User: What is the target?

Model: It is a DUF4404 family protein from Chloroflexota, possibly just one domain of it. The site is a helical surface mixing hydrophobic and charged side chains.

User: Here is the target sequence: MADYKTLLQQLEGDLSKLAAASLDEDSRELVEGMREDIQDVLSSEAVPGFFSQRLSFFAMEFEADHPQLTALANQVINALSNMGI
And the starting nanobody: EVQLVESGGGLVQPGGSLRLSCTASGMTYEIIIMGWYRQAPGNQRELAATIDLYGRKKYADSVKGRFTISRDKNTVYLQMNSLKPEDTAVYYCHLRVLDDNLLPLHYWGQGTQVTVSS

Backbone model:
């Protein structure tokens, strides 16, 4: 089972590919906002208390269009939950 | 405890302007979406405007170009320009958060009356 940092690196990578595609303004803001939050977690190696809520919001917004991204986001949420976060 | 303090409603002539504000205090969770809903007599409550935690804005078609939503931390503002009689309603501040179990919680203000009449 991959740890949360490995899952976040995978998610950031997939979001980077999506950000390079043609996105509408709302989708771009959501993707770039989540990428920034992930990069902050990875660089600081500390998880802010609200990060799971942000991941859940992200997953809900992208569920219909990008089910693979939402599955990965939910895997991060599960990994954080198992750590008591 | 969560408290919402709304202000800025009132009586205005057609073509006038009002600025609504709503400040949330006592929050233990990050506010995911803040916004304004409105309800005219005999109608269902409807969205007027929302802004999410990443700054994405959503407006009802009937107010686009006339209303502007903005947010500063736990305070949300609605600048209402070129007001019409059809904008007459009670305006409710609304917050959406996710709790520790990622379940939605909704908080509503008591509402502030906006009346547009000559």
């Amino acid at each position: 089972m991959a740890d949360y940092k490995t899952l976040l690196q995978q998610l950031e990578g997939d979001l980077s590919k999506l950000a390079a595609a043609s996105l509408d303004e709302d989708s771009r803001e959501l993707v770039e906002g989540m990428r920034e939050d992930i990069q902050d977690v990875l660089s600081s190696e500390a998880v802010p208390g609200f990060f799971s809520q942000r991941l859940s919001f992200f997953a809900m917004e992208f569920e219909a269009d990008h089910p693979q991204l939402t599955a990965l986001a939910n895997q991060v949420i599960n990994a954080l939950s198992n750590m008591g976060i | 405890e969560v408290q919402l303090v709304e202000s800025g409603g009132g009586l205005v002539q057609p073509g006038g302007s009002l600025r609504l504000s709503c400040t949330a205090s006592g929050m233990t969770y990050e506010i995911i979406i803040m916004g304004w809903y409105r309800q005219a007599p005999g109608n269902q409550r409807e969205l007027a405007a929302t802004i999410d935690l990443y700054g994405r804005k959503k407006y009802a078609d009937s107010v686009k170009g006339r209303f502007t939503i903005s947010r500063d931390k736990n305070t949300v503002y609605l600048q209402m320009n070129s007001l019409k009689p059809e904008d007459t309603a009670v305006y409710y501040c609304h917050l959406r958060v996710l709790d520790d179990n990622l379940l939605p919680l909704h908080y509503w203000g008591q509402g502030t009356q906006v009346t547009v009449s000559s």

Model: All structures and binding effects here are computed, not measured. Numbering is sequential along each chain, with no antibody scheme. Each round makes substitutions in the template, the best nanobody so far.

User: I'm worried Glu30→Tyr + Ile32→His might wreck binding. Should I be?

Model: Yes, binding is predicted to worsen greatly, with no reliable placement on the target. In CDR1, Glu30 rests on target Phe50 and forms a salt bridge with target Arg54, while Ile32 meets target Phe57. Losing the charge or making that hydrophobic contact polar could each be responsible.

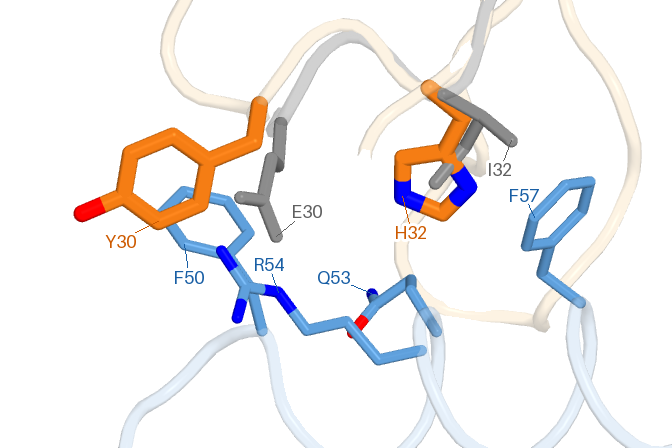
Glu30→Tyr + Ile32→His overlaid on the template's pose near target Phe50, Arg54 and Phe57, with old side chains gray, new ones orange and target residues blue. Each close-up shows one of several predicted models, with close polar atoms joined by dashes; only those that persist from model to model count as bonds in the text.

User: Would Leu53→Phe + Arg56→Asn help or hurt the interaction?

Model: Hurt, badly, with no dependable pose predicted. In CDR2, Leu53 lies against target Arg54 and Phe57, where a ring may crowd. Arg56 reaches target Asp26, Glu29 and Leu30 and forms a salt bridge with Glu61. Short, neutral asparagine seems ill suited to that acidic patch.

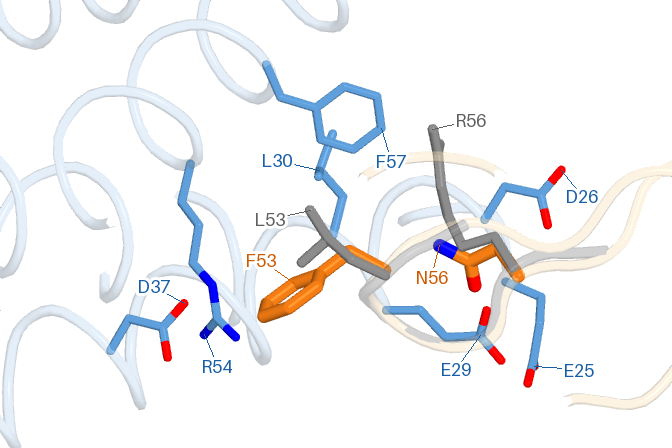
Leu53→Phe + Arg56→Asn overlaid near target Asp26, Glu29, Arg54 and Phe57.

User: Explain whether Tyr54→Leu + Leu102→His gains or loses affinity compared with the template.

Model: It loses much predicted affinity, and its pose is uncertain. Tyr54 in CDR2 covers target Leu30, Gly33 and Phe57 and hydrogen-bonds to Asp37, which leucine cannot do. Histidine also adds polarity in CDR3, where Leu102 nestles against target Ser52, Gln53, Ser56 and Ile77.

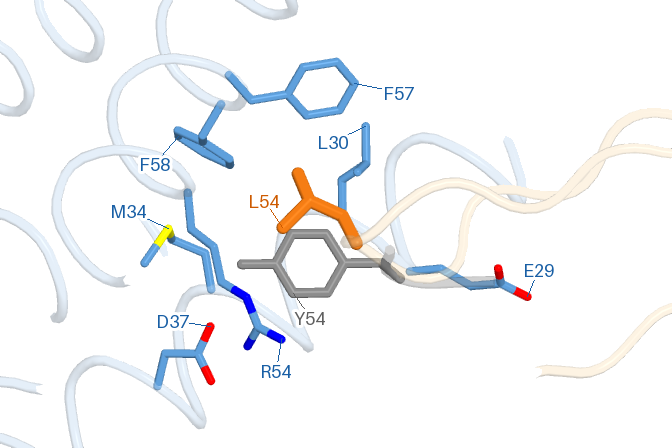
Tyr54→Leu near target Leu30, Asp37 and Phe57.

User: Should I worry about Glu30→Gln + Leu98→Met?

Model: Yes, predicted binding falls steeply and no convincing pose emerges. Glutamine keeps glutamate's shape but lacks the charge for target Arg54. Methionine is more flexible than Leu98, which sits in CDR3 against target Gln53 and Met60. Either could matter.

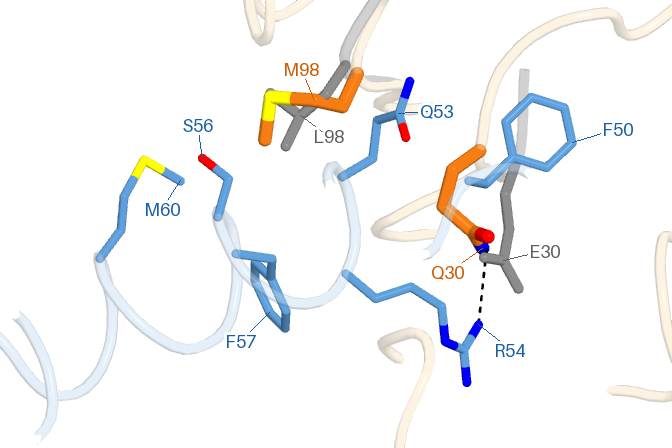
Glu30→Gln + Leu98→Met near target Phe50, Gln53, Arg54 and Met60.

User: Does Tyr54→His + Arg96→Lys help or hurt?

Model: It hurts greatly in the prediction, leaving the pose unresolved. Arg96 in CDR3 only grazes target Phe57 and Met60, and lysine preserves its charge. I suspect histidine more, since it may fall short of target Asp37.

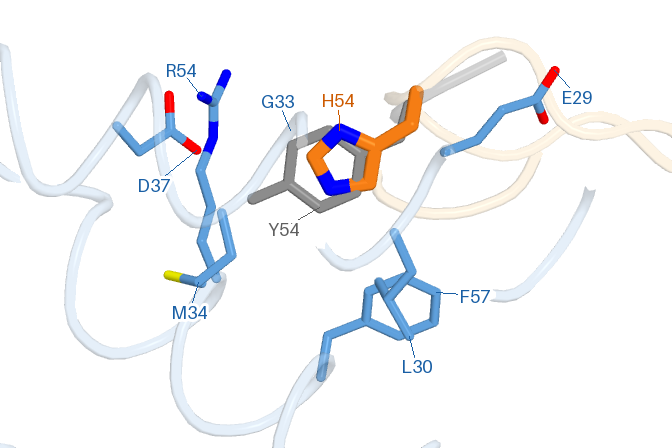
Tyr54→His overlaid near target Leu30, Asp37 and Phe57.

User: Does Glu30→Tyr + Tyr54→Met gain or lose affinity?

Model: It is predicted to lose heavily, with no trustworthy pose. The pair removes both the charge facing target Arg54 and the hydroxyl facing target Asp37, so their costs cannot be separated.

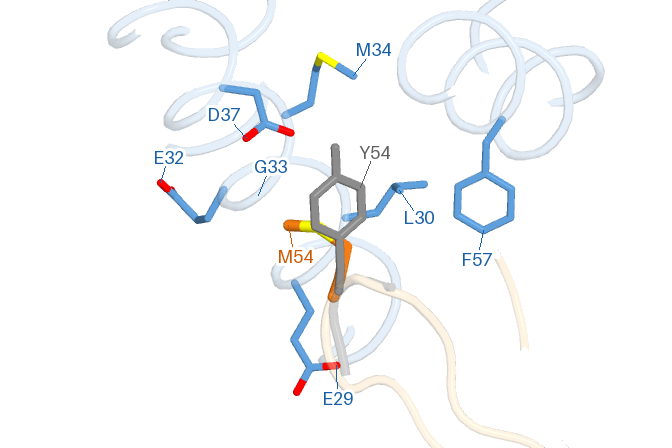
Tyr54→Met overlaid near target Leu30, Gly33 and Asp37.

User: Could Leu53→Met wreck binding?

Model: No, it is predicted to enhance it, and this becomes the template. Methionine keeps leucine's contacts with target Arg54 and Phe57. Neighboring Tyr54 leaves target Phe57 and settles against target Asp37 and Arg54, so the flexible side chain may let the loop seat better.

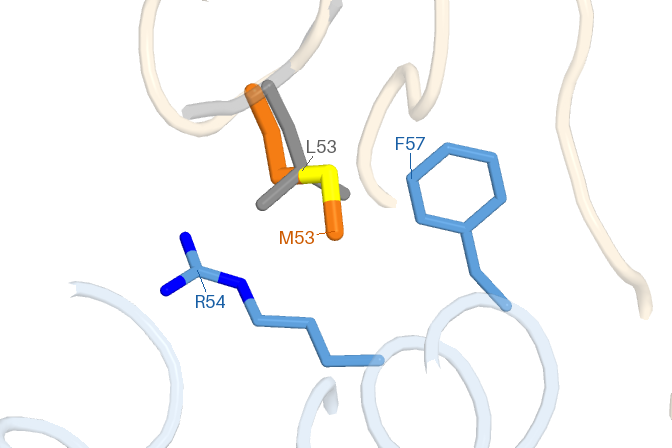
Leu53→Met beside target Arg54 and Phe57.

User: Would Met53→Gln + Asp100→Gln help or hurt?

Model: Hurt, severely, and the modelled pose becomes unreliable. Asp100 in CDR3 merely brushes target Gln53. The likelier cause is position 53, where a polar amide replaces a hydrophobic partner for target Phe57.

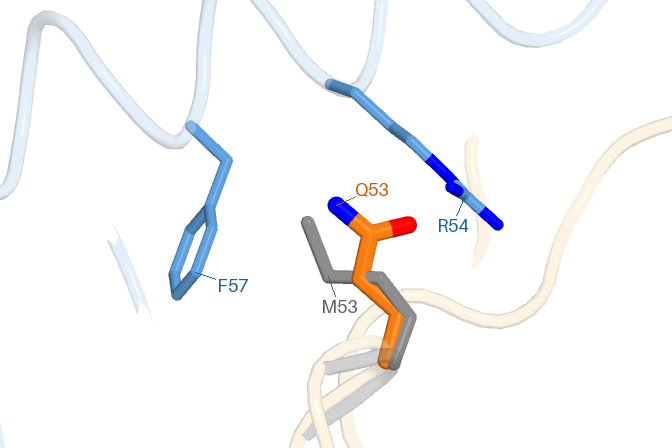
Met53→Gln overlaid beside target Arg54 and Phe57.

User: Explain whether Tyr29→Asp + Leu102→Gln gains or loses affinity.

Model: It loses a great deal of predicted affinity and cannot be placed reliably. Tyr29 in CDR1 only skims target Gln53, whereas Leu102 reaches target Ile77. Both polar replacements at 102 accompany large losses, suggesting a hydrophobic preference, though neither comes alone.

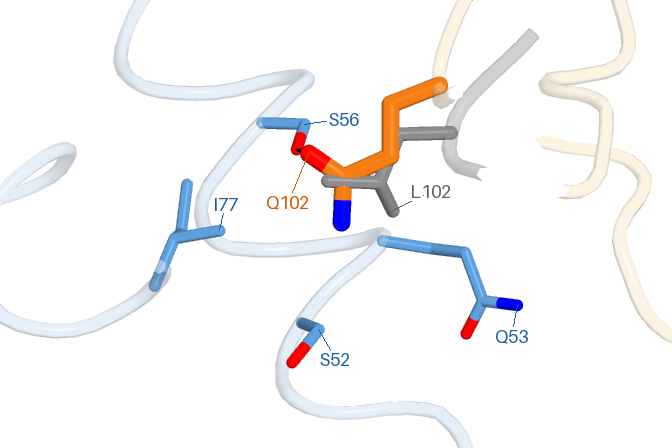
Leu102→Gln near target Ser52, Gln53, Ser56 and Ile77.

User: I'm uneasy about Ile32→Leu + Met53→Ile. Should I be?

Model: No, predicted binding improves, and both enter the template. Both stay on target Phe57, although position 32 lets go of target Gln53 and position 53 of target Arg54. Binder Arg56 gains packing against target Glu61. The two aliphatic side chains may fit the ring better, but the credit cannot be divided.

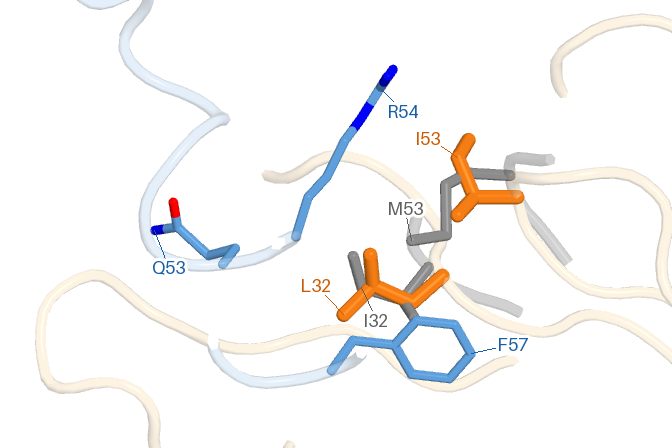
Ile32→Leu + Met53→Ile near target Gln53, Arg54 and Phe57.

User: Would Leu32→Ser + Leu98→Arg help or hurt?

Model: Hurt, by a wide predicted margin, with no settled pose. Serine offers target Phe57 little surface, and arginine brings a charge where Leu98 meets target Gln53, Ser56 and Met60. Both probably weaken hydrophobic packing.

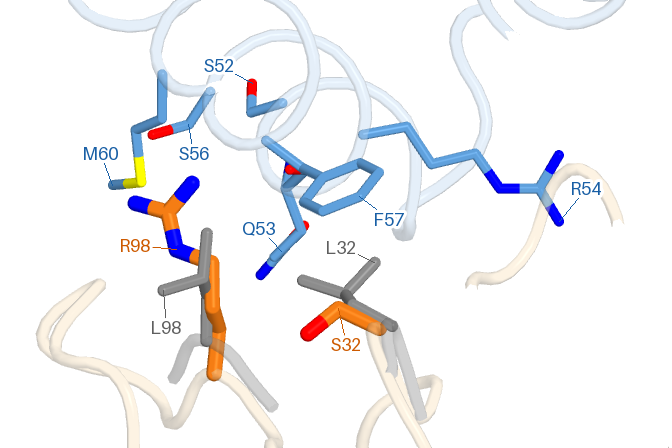
Leu32→Ser + Leu98→Arg overlaid near target Gln53, Phe57 and Met60.

User: Does Leu32→Phe gain or lose affinity?

Model: It loses sharply in the prediction, and no credible pose remains. This substitution comes alone, so hydrophobicity at 32 is evidently not enough. The space beside target Phe57 probably accommodates leucine or isoleucine but not a rigid ring.

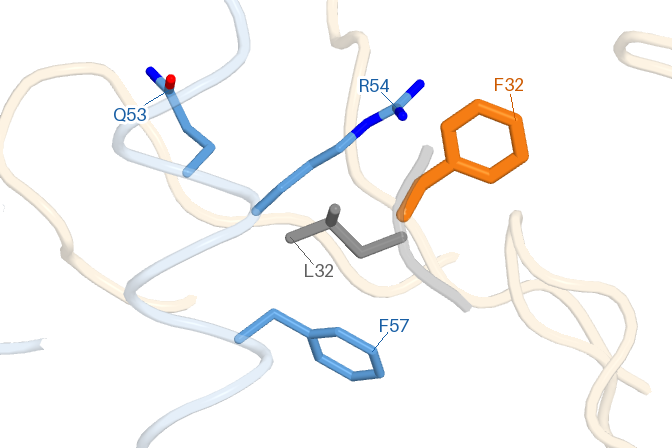
Leu32→Phe overlaid near target Gln53, Arg54 and Phe57.

User: Should Leu32→Lys + Tyr54→Phe worry me?

Model: Yes, binding is expected to be far worse, and the pose is doubtful. Lysine puts a charge by target Phe57. Phenylalanine keeps the ring that lies against target Leu30, Gly33, Met34 and Arg54, but cannot hydrogen-bond to Asp37. Either might explain it.

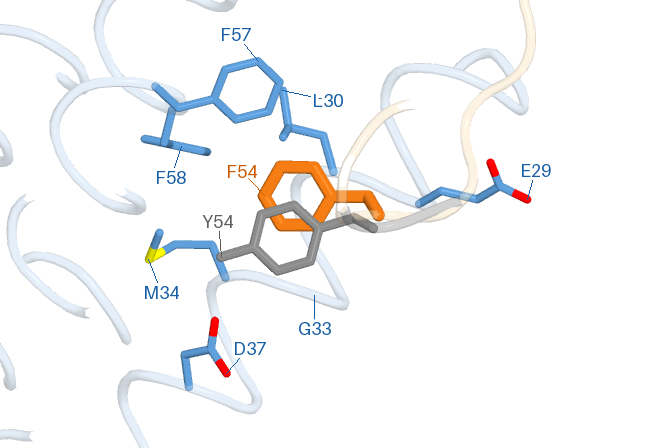
Tyr54→Phe overlaid near target Leu30, Met34 and Asp37.

User: Does Gly55→Lys + Arg56→Tyr help or hurt?

Model: It hurts predicted binding, though the complex holds its pose. Position 55 in CDR2 still just grazes target Glu29. Tyr56 keeps target Asp26 but loses Leu30 and the Glu61 salt bridge, plausibly the main cost. Elsewhere, Leu32 gains target Arg54 and Glu30 leaves target Phe50.

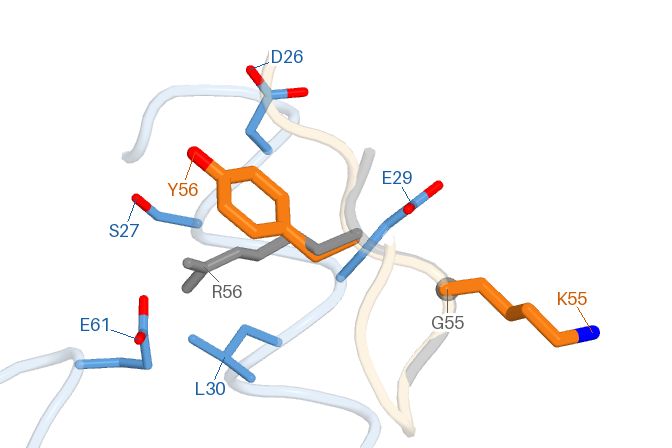
Gly55→Lys + Arg56→Tyr near target Asp26, Glu29, Leu30 and Glu61.

User: Explain whether Leu32→Ser + Asp99→Gly gains or loses affinity.

Model: Predicted affinity drops greatly, without a dependable pose. Serine again trims the side chain facing target Phe57. Asp99 hydrogen-bonds to target Gln53 through its backbone, which glycine could also do, though it may loosen CDR3.

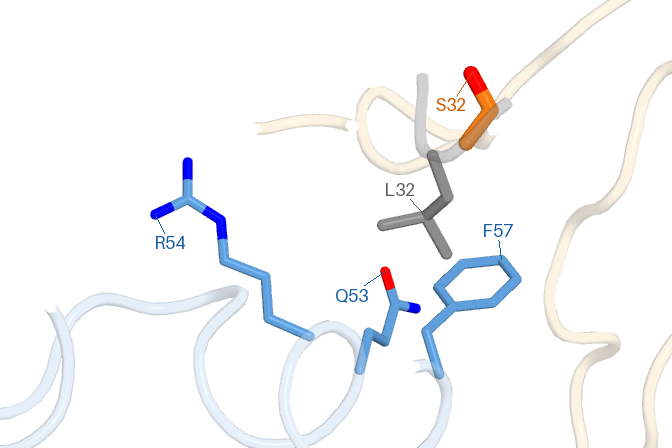
Leu32→Ser near target Gln53, Arg54 and Phe57.

User: Might Leu98→Phe + Leu102→Tyr wreck binding?

Model: Yes, it is predicted to be much worse, although a pose persists. Phe98 retains target Gln53, Ser56 and Met60, while Tyr102 keeps Ser52, Ser56 and Ile77 but loses Gln53. Asp99's backbone bond disappears, as does packing of Tyr54 with target Met34 and Arg56 with target Glu61. The bulkier rings may shift the whole nanobody.

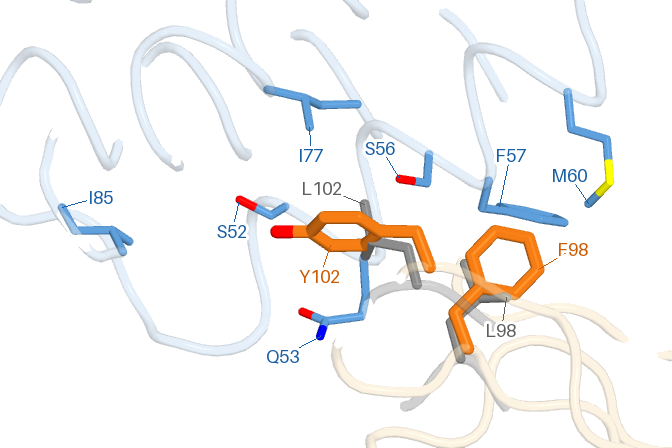
Leu98→Phe + Leu102→Tyr near target Gln53, Ser56, Met60 and Ile77.

User: Would Glu30→Trp + Asp52→Tyr help or hurt?

Model: Hurt, greatly, with no firm pose predicted. Tryptophan cannot form the salt bridge with target Arg54, like every replacement tried at 30. Tyrosine may also crowd target Phe57, which small Asp52 touches from CDR2.

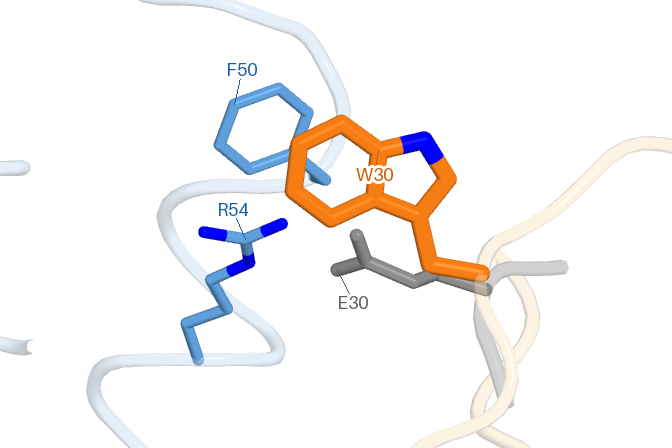
Glu30→Trp overlaid near target Phe50 and Arg54.

User: Does Gly55→Ala + Arg96→Phe gain or lose affinity?

Model: It gains predicted affinity and becomes the template. Ala55 skims target Glu29 as glycine does, and Phe96 makes no lasting target contact, whereas arginine brushes target Phe57 and Glu61. Ile53 picks up target Arg54, and Tyr54 loses target Met34. These contacts do not really explain the gain; loop shape might.

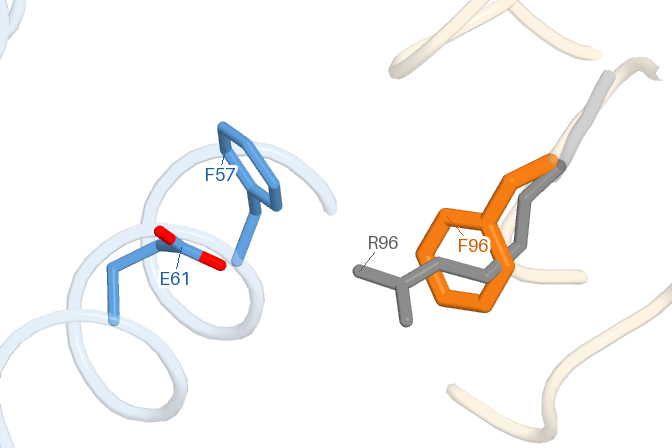
Arg96→Phe near target Phe57 and Glu61.

User: I'm worried about Asp52→Thr + Ala55→Tyr. Should I be?

Model: Yes, binding is predicted to worsen. Thr52 still meets target Phe57, and Tyr55 only grazes target Glu29. However, Arg56 loses target Glu29 and Leu30, and Tyr54 trades target Phe57 for Met34, while Leu98 gains target Phe57. CDR2 seems to sit less well.

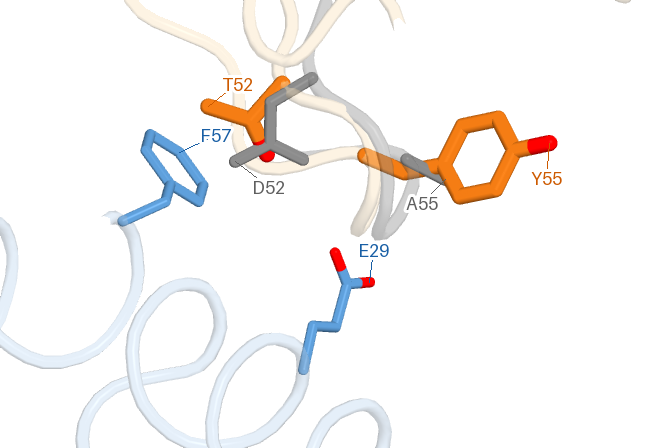
Asp52→Thr + Ala55→Tyr near target Glu29 and Phe57.

User: Which design is best overall?

Model: The template carrying Ile32→Leu + Leu53→Ile + Gly55→Ala + Arg96→Phe. It is predicted to bind far better than the start, with a confidently modelled interface.

Its sequence is: EVQLVESGGGLVQPGGSLRLSCTASGMTYEILIMGWYRQAPGNQRELAATIDIYARKKYADSVKGRFTISRDKNTVYLQMNSLKPEDTAVYYCHLFVLDDNLLPLHYWGQGTQVTVSS

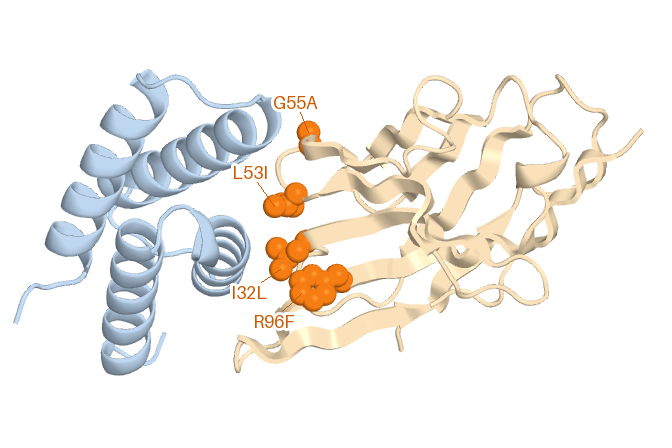
The final complex, with the target pale blue, the nanobody pale orange and side chains that differ from the start as orange spheres.

User: What does this target want from a binder?

Model: The predictions favor a close hydrophobic fit around target Phe57, which binder positions 32, 33, 52, 53 and 54 surround. They prefer medium aliphatic side chains at 32 and 53, with aspartate retained at 52.

Around that center, they favor Glu30 for target Arg54, Tyr54 for target Asp37, and Arg56 for the acidic patch including target Glu61. In CDR3, they favor leucines at 98 and 102, facing target Met60 and Ile77, and Asp99's backbone bond to target Gln53. At the edge, the best design has alanine at 55 and phenylalanine at 96.

They disfavor rings or polar groups at the aliphatic positions, bulk at 55, and losing the salt bridges or Tyr54's hydroxyl. Only the ring at 32 shows its harm alone; the other cautions are inferred from paired substitutions.